Biochemist: A tryptophan stands out at this site on the nitrite reductase/ring-hydroxylating ferredoxin subunit from Actinomadura luteofluorescens.

The target sequence is: MSADLRSTGGRTVLCAADDVPPGRMLRVVTGDAGPLLVSNVNGTIHVTDDTCTHAEASLSEGDLEADRVVCPVHWAEFDLATGKALCFPASRPLAVYRAVVEDGMVVAFLARRSA

The starting 91-residue minibinder is: SKRLSAEEASKKLRKDFKSIIPDKGLAEKLANILIDAAEELRYEKPVKVARKVLRKLENALVEKNIKDDEIKEKIHAVVQEFFEDMQAALQ

Co-folded model of the target and the binder:
Amino acid sequence: MSADLRSTGGRTVLCAADDVPPGRMLRVVTGDAGPLLVSNVNGTIHVTDDTCTHAEASLSEGDLEADRVVCPVHWAEFDLATGKALCFPASRPLAVYRAVVEDGMVVAFLARRSA
Amino acid sequence: SKRLSAEEASKKLRKDFKSIIPDKGLAEKLANILIDAAEELRYEKPVKVARKVLRKLENALVEKNIKDDEIKEKIHAVVQEFFEDMQAALQ
Repeated sequence: MSADLRSTGGRTVLCAADDVPPGRMLRVVTGDAGPLLVSNVNGTIHVTDDTCTHAEASLSEGDLEADRVVCPVHWAEFDLATGKALCFPASRPLAVYRAVVEDGMVVAFLARRSA
Repeated sequence: SKRLSAEEASKKLRKDFKSIIPDKGLAEKLANILIDAAEELRYEKPVKVARKVLRKLENALVEKNIKDDEIKEKIHAVVQEFFEDMQAALQ
């Protein structure tokens, strides 16, 4: 547990890391944020919004292709590490949250205003 | 049947692109990209075909310096409708 996060708040345990093996995605609903997407890209966990910025579809129902997620409805494509929209119709970036694996749990830092 | 045939979907696609894209050569090029890819829907997951198509369309639009988001959204709507029509036609 890192004391360096004293002012950031918003620390939220999302899921067990084992629930998201490599190549898998998991939609996690929290109380205060919209649905989140937990993705495992070759052992690296990424946490983003689950709602596609193009048309408000669930990205967890789409495809994970290497380090990219592809929306199932309109095929908007995003880089999971940066949130960048990679090809039209996507144009607005996907929000990306800092996340760590602590004691086998995926923990994300969802609030930045208290920092 | 109540669905468009593949041939009917292709005709609609050409008409729709001509209505959106003033450069008729570009409109035809975009339509051909989709029509050429449509056969892949027999063998590939739709998302994989869509990704290749969207990249080719974007390359063609960039080559013609088309950056208008409204035009891009209209093009995308036509692409989505065409893929839905073709998926239904190829069942």

Structural biologist: That is target W75, which the binder's third and fourth helices contact along with target H74 and F88. Every structure and binding outcome here is computed, and none is measured.

Biochemist: What does A50L/L54M do in the binder's third helix?

Structural biologist: Both original residues touch target W75, and L54 also meets target F88. Predicted binding is weaker. The variant has no reliable placement; longer side chains may fit poorly beside the tryptophan.

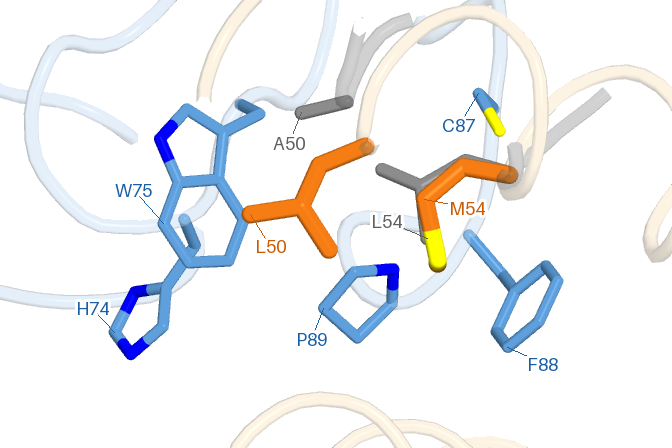
A50L/L54M near target W75 and F88, with old side chains gray, new ones orange and target residues blue. Throughout, dashed lines are the polar contacts of just the one model drawn; some don't hold up in repeat predictions, and the text doesn't count them.

Biochemist: And E73S/I75K, in the fourth helix?

Structural biologist: Binder E73 hydrogen-bonds to target H54, while I75 rests against target F88. The pair is predicted to be damaging. Its contacts are uncertain, but placing a charge against an aromatic patch could be costly.

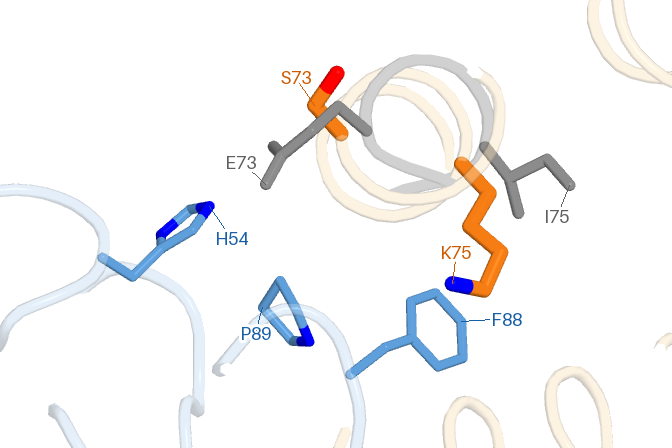
E73S/I75K, overlaid on the earlier design's pose, near target H54 and F88.

Biochemist: What about R55Q/L57F?

Structural biologist: Binder R55 forms a salt bridge with target E77, close to the like-charged target R68, and L57 touches target F88. These mutations are predicted to destabilize the complex. No dependable arrangement emerges; losing the charge or adding bulk could be responsible.

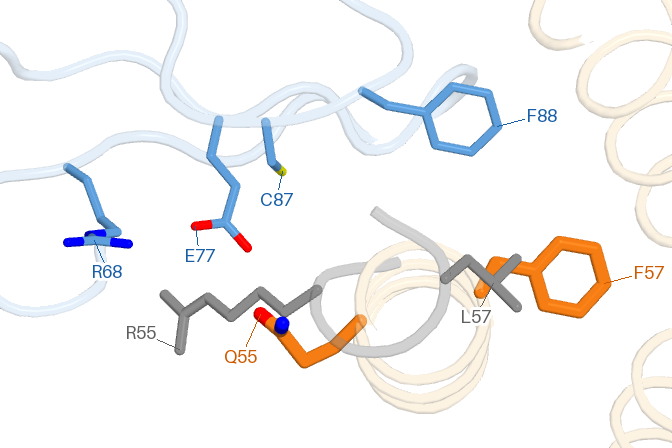
R55Q/L57F beside target R68, E77 and F88.

Biochemist: How does E58F/H76Y fare?

Structural biologist: Binder E58 lies against target C87 and F88. H76 touches target H74, F88 and P89 and hydrogen-bonds to the H74 backbone. The change is predicted to be harmful, so the starting sequence remains the best design so far. The docking is uncertain, but these target loops may lack room for larger rings.

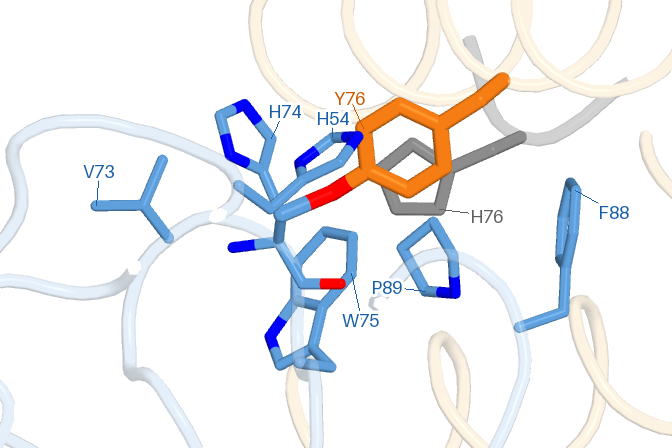
H76Y among target H74, F88 and P89.

Biochemist: What happens with L54N/E58D/H76A?

Structural biologist: This changes those same two residues, plus the leucine touching target W75 and F88. Predicted binding is stronger, and all three mutations carry forward. N54 hydrogen-bonds to the backbone of target H74 and W75, D58 to the backbone of target F88, and A76 fits against target H74 and P89. Binder E73 loses its hydrogen bond. Short polar side chains probably suit the exposed backbone, though no single mutation can take the credit.

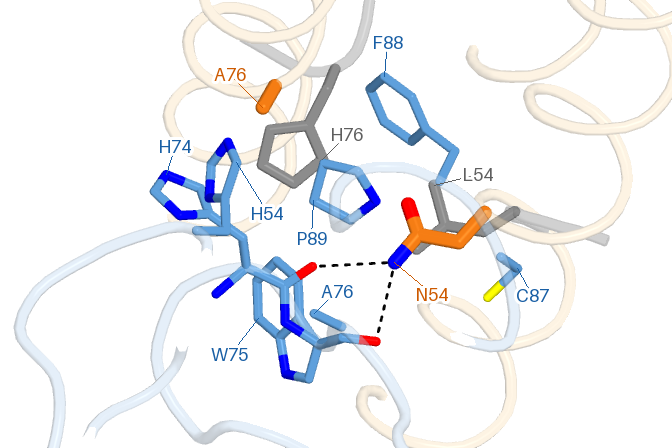
L54N/H76A with target H74, W75, F88 and P89.

Biochemist: From there, what does R42K/A76Y/Q80P do?

Structural biologist: Binder R42, in the second helix, has no consistent target contact. A76 touches target H74 and P89, and Q80 hydrogen-bonds to that histidine. Predicted binding is much weaker. The binder cannot be placed reliably; tyrosine may crowd the loops, and proline may distort the fourth helix.

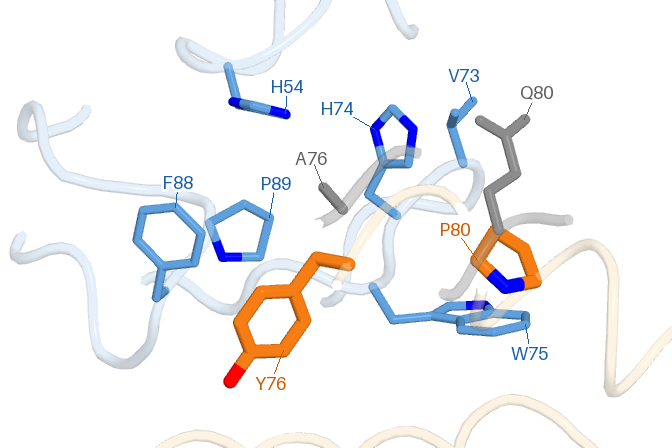
A76Y/Q80P near target H74 and P89.

Biochemist: And A77E/Q80K?

Structural biologist: Binder A77 makes no lasting contact, while Q80 has that bond to target H74. The pair is predicted to be advantageous and is kept. Binder E77 now hydrogen-bonds to target H74, K80 lies along target V73 and H74, and binder V47 picks up target D63 and V70. Glutamate seems to take over the polar role while lysine's long chain adds packing.

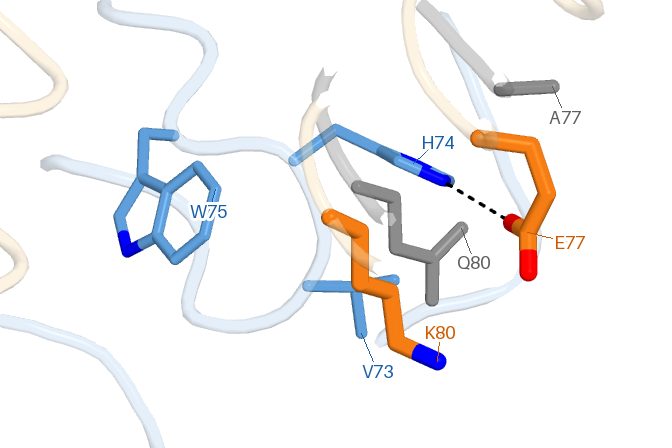
A77E/Q80K beside target V73, H74 and W75.

Biochemist: What comes of N54F/K80P?

Structural biologist: Binder N54 bonds to the backbone of target H74 and W75, and K80 touches target V73 and H74. This is predicted to destabilize the complex greatly. F54 meets target F88 and P89, and P80 meets target H74 and W75, but the backbone bonds vanish and binder V47 and R51 lose some packing. Nonpolar contact apparently cannot compensate, and proline may also strain the helix.

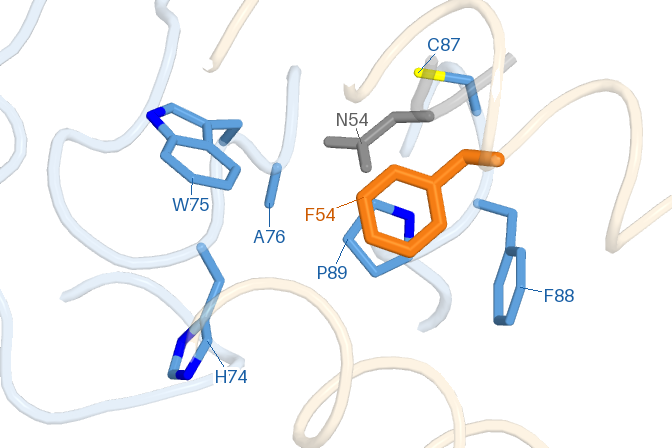
N54F among target H74, W75, F88 and P89.

Biochemist: How about V47F/L57V?

Structural biologist: Binder V47 touches target D63, V70 and W75, and L57 touches target F88. Predicted binding is weaker. V57 still reaches F88, but F47 misses W75, and binder R51 loses its packing against target E77. The ring may be too bulky for this patch of strands.

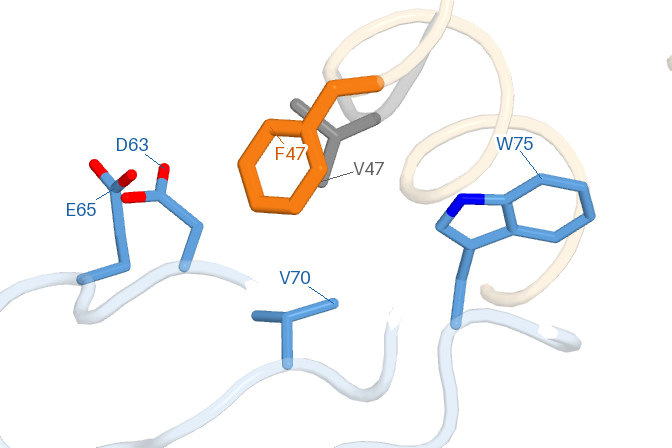
V47F near target D63, V70 and W75.

Biochemist: What about I75L/A76Y/K80P?

Structural biologist: Binder I75 contacts target F88, A76 sits among target H74, F88 and P89, and K80 meets target V73 and H74. The combination is predicted to be very harmful. There is no trustworthy geometry, though crowding by tyrosine and helix distortion by proline are again plausible.

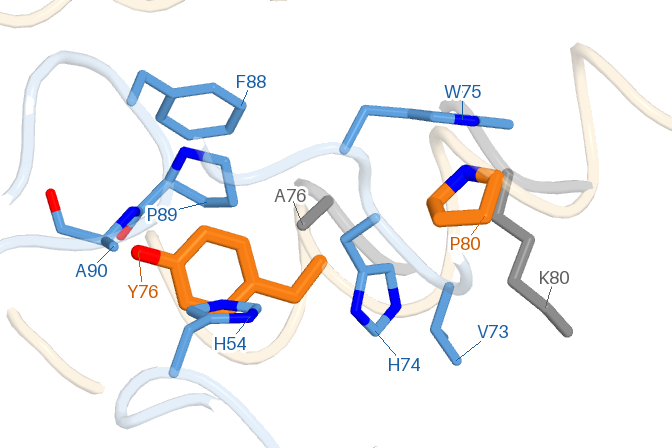
A76Y/K80P, overlaid on the earlier design's pose, near target V73, H74, F88 and P89.

Biochemist: And L30F/F83V?

Structural biologist: Binder L30, in the second helix, has no regular target contact, whereas F83 leans on target W75. The pair is predicted to be helpful and joins the best design so far. V83 still touches W75, F30 stays off the interface, and binder A76 loses target F88. These contacts do not explain the gain.

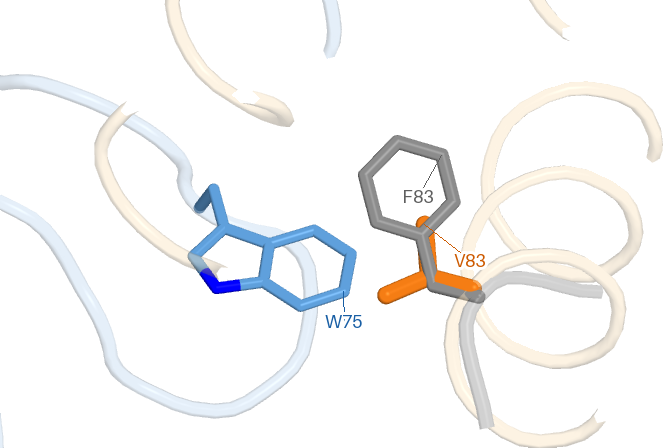
F83V beside target W75.

Biochemist: What does N54M/D58S do?

Structural biologist: Binder N54 and D58 hydrogen-bond to the target backbone at H74 and F88, respectively. Predicted binding is far weaker. Both replacements touch F88, but neither keeps its bond, and binder V47 loses target W75. That suggests the backbone bonds matter beyond simple contact.

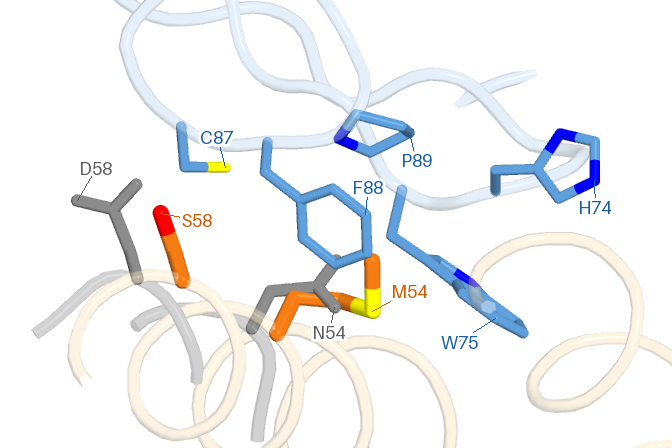
N54M/D58S with target H74, C87 and F88.

Biochemist: How does A50M/R51K/K80S turn out?

Structural biologist: Binder A50 touches target W75, R51 forms salt bridges with target E65 and E77, and K80 spans target V73, H74 and W75. The variant is predicted to be severely damaging. M50 keeps its contact, but K51 bridges only to E65, and S80 merely grazes its neighbors. The lost bridge and thinner packing may both contribute.

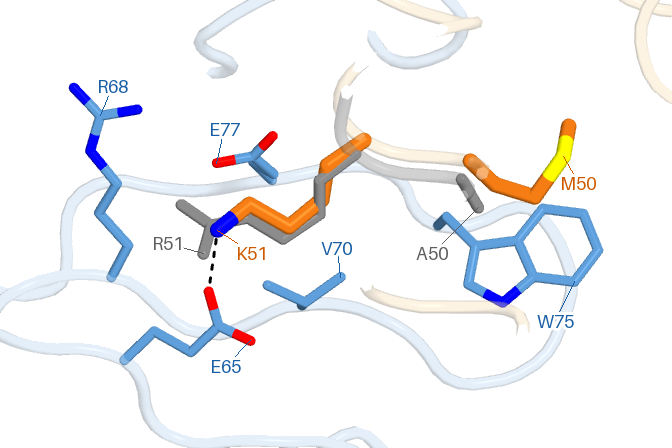
A50M/R51K near target E65, W75 and E77.

Biochemist: What about P46K/K72L?

Structural biologist: Binder P46, in the third helix, lacks a persistent contact, and K72 lies against target F88. These mutations are predicted to stabilize the complex, and both are retained. K46 reaches target W75, while L72 keeps the F88 contact. Extra coverage of the tryptophan could help, as could an uncharged partner for the phenylalanine.

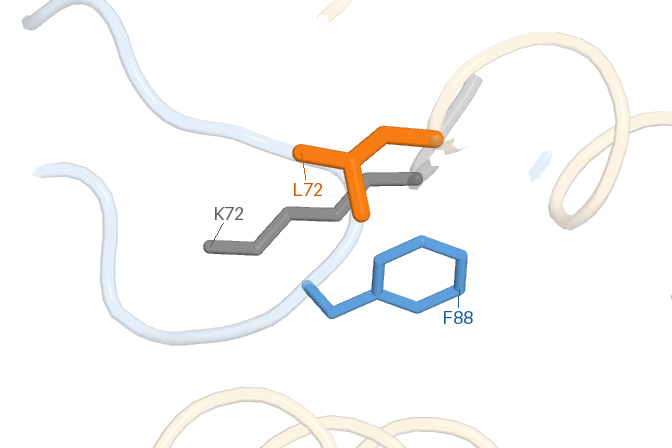
K72L beside target F88.

Biochemist: And D58I/K80Y?

Structural biologist: Binder D58 touches target C87 and bonds to the F88 backbone, while K80 covers target V73, H74 and W75. Predicted binding is much weaker. The new contacts are unclear, but isoleucine's side chain cannot make that bond, and tyrosine may fit less readily than flexible lysine.

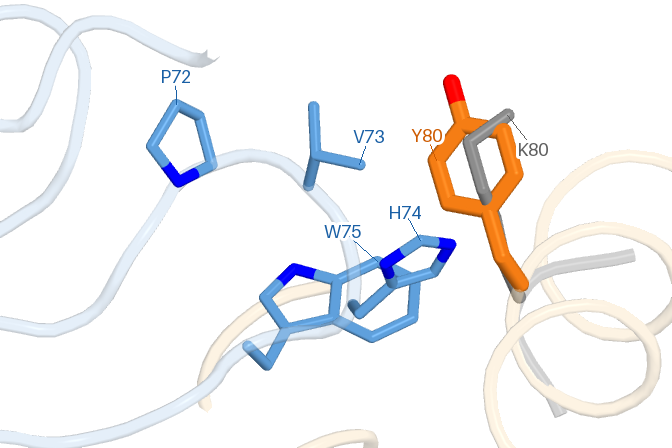
K80Y near target V73, H74 and W75.

Biochemist: What happens with A76Y/E77A?

Structural biologist: Binder A76 nestles against target H74 and P89, and binder E77 hydrogen-bonds to that histidine. The pair is predicted to be highly damaging. No convincing placement emerges. Every variant with tyrosine here fares poorly, suggesting crowding, although it never appears alone.

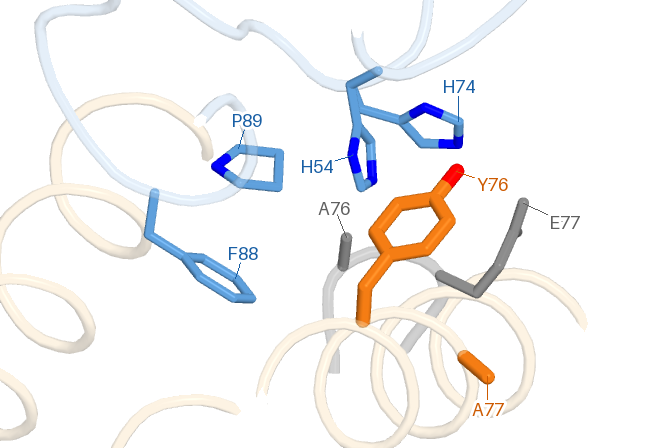
A76Y/E77A with target H74, F88 and P89.

Biochemist: How about L72F/A76L?

Structural biologist: Binder L72 touches target F88, and A76 touches target H74 and P89. This is predicted to destabilize the complex substantially. F72 keeps its contact and L76 adds target H54 and F88, yet binder E77 loses its hydrogen bond, K80 loses target V73, and V47 loses target D63. The added bulk may wedge the surfaces apart.

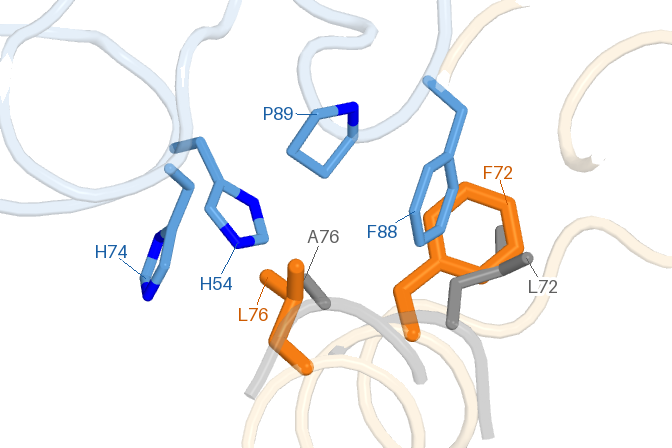
L72F/A76L among target H54, H74, F88 and P89.

Biochemist: And V47I/R51K/L72V?

Structural biologist: Binder V47 touches target D63, V70 and W75, R51 bridges target E65 and E77, and L72 meets target F88. Predicted binding is far weaker. I47 keeps the same partners and V72 adds target P89, but K51 again bridges only to E65. Arginine's broad charged group probably spans both glutamates better, though that mutation is never isolated.

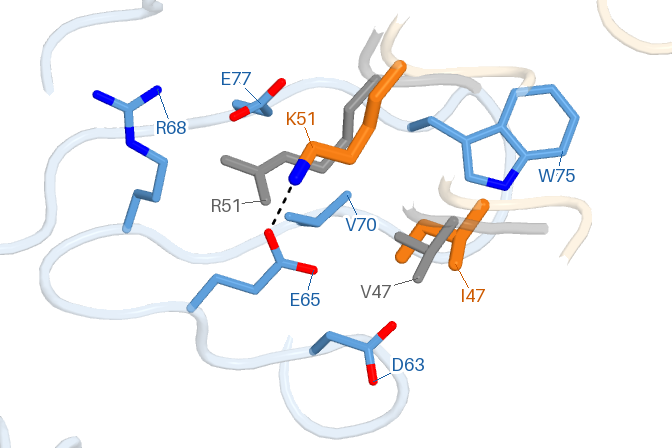
V47I/R51K near target D63, E65, V70, W75 and E77.

Biochemist: Which design is best overall?

Structural biologist: The one carrying L30F/P46K/L54N/E58D/K72L/H76A/A77E/Q80K/F83V. Its predicted binding is far stronger than the starting design's, and its interface is modelled with confidence.

Its sequence is: SKRLSAEEASKKLRKDFKSIIPDKGLAEKFANILIDAAEELRYEKKVKVARKVNRKLDNALVEKNIKDDEILEKIAEVVKEFVEDMQAALQ

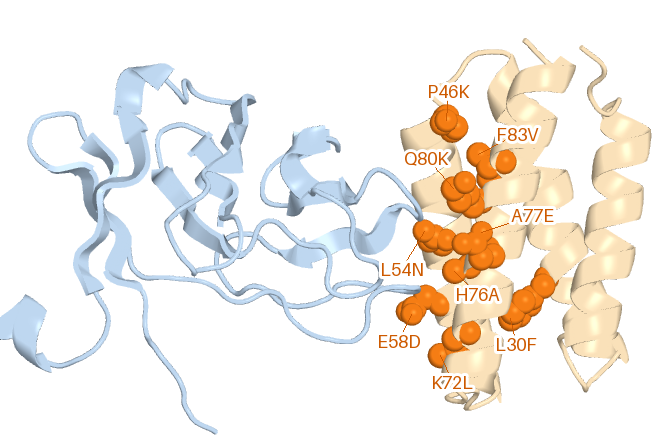
The final complex, with the target pale blue, the binder pale orange and side chains that differ from the start as orange spheres.

Biochemist: So what does this target want from a binder?

Structural biologist: The predictions favor aliphatic packing around two rings: binder K46, V47, A50 and V83 around target W75, and binder L57, L61, L72 and I75 around target F88. They favor short polar side chains, N54 and D58, that bond to the target backbone. Target H74 is best served by a small residue at binder position 76, glutamate at 77 and lysine at 80. Binder R51 pairs with target E65 and E77, and binder R55 also pairs with the latter.

Because the mutations come in groups, each preference is an inference. Still, the predictions argue against bulk at binder position 76, proline at 80, lysine at 51, and nonpolar replacements at 54 or 58 that give up the backbone hydrogen bonds.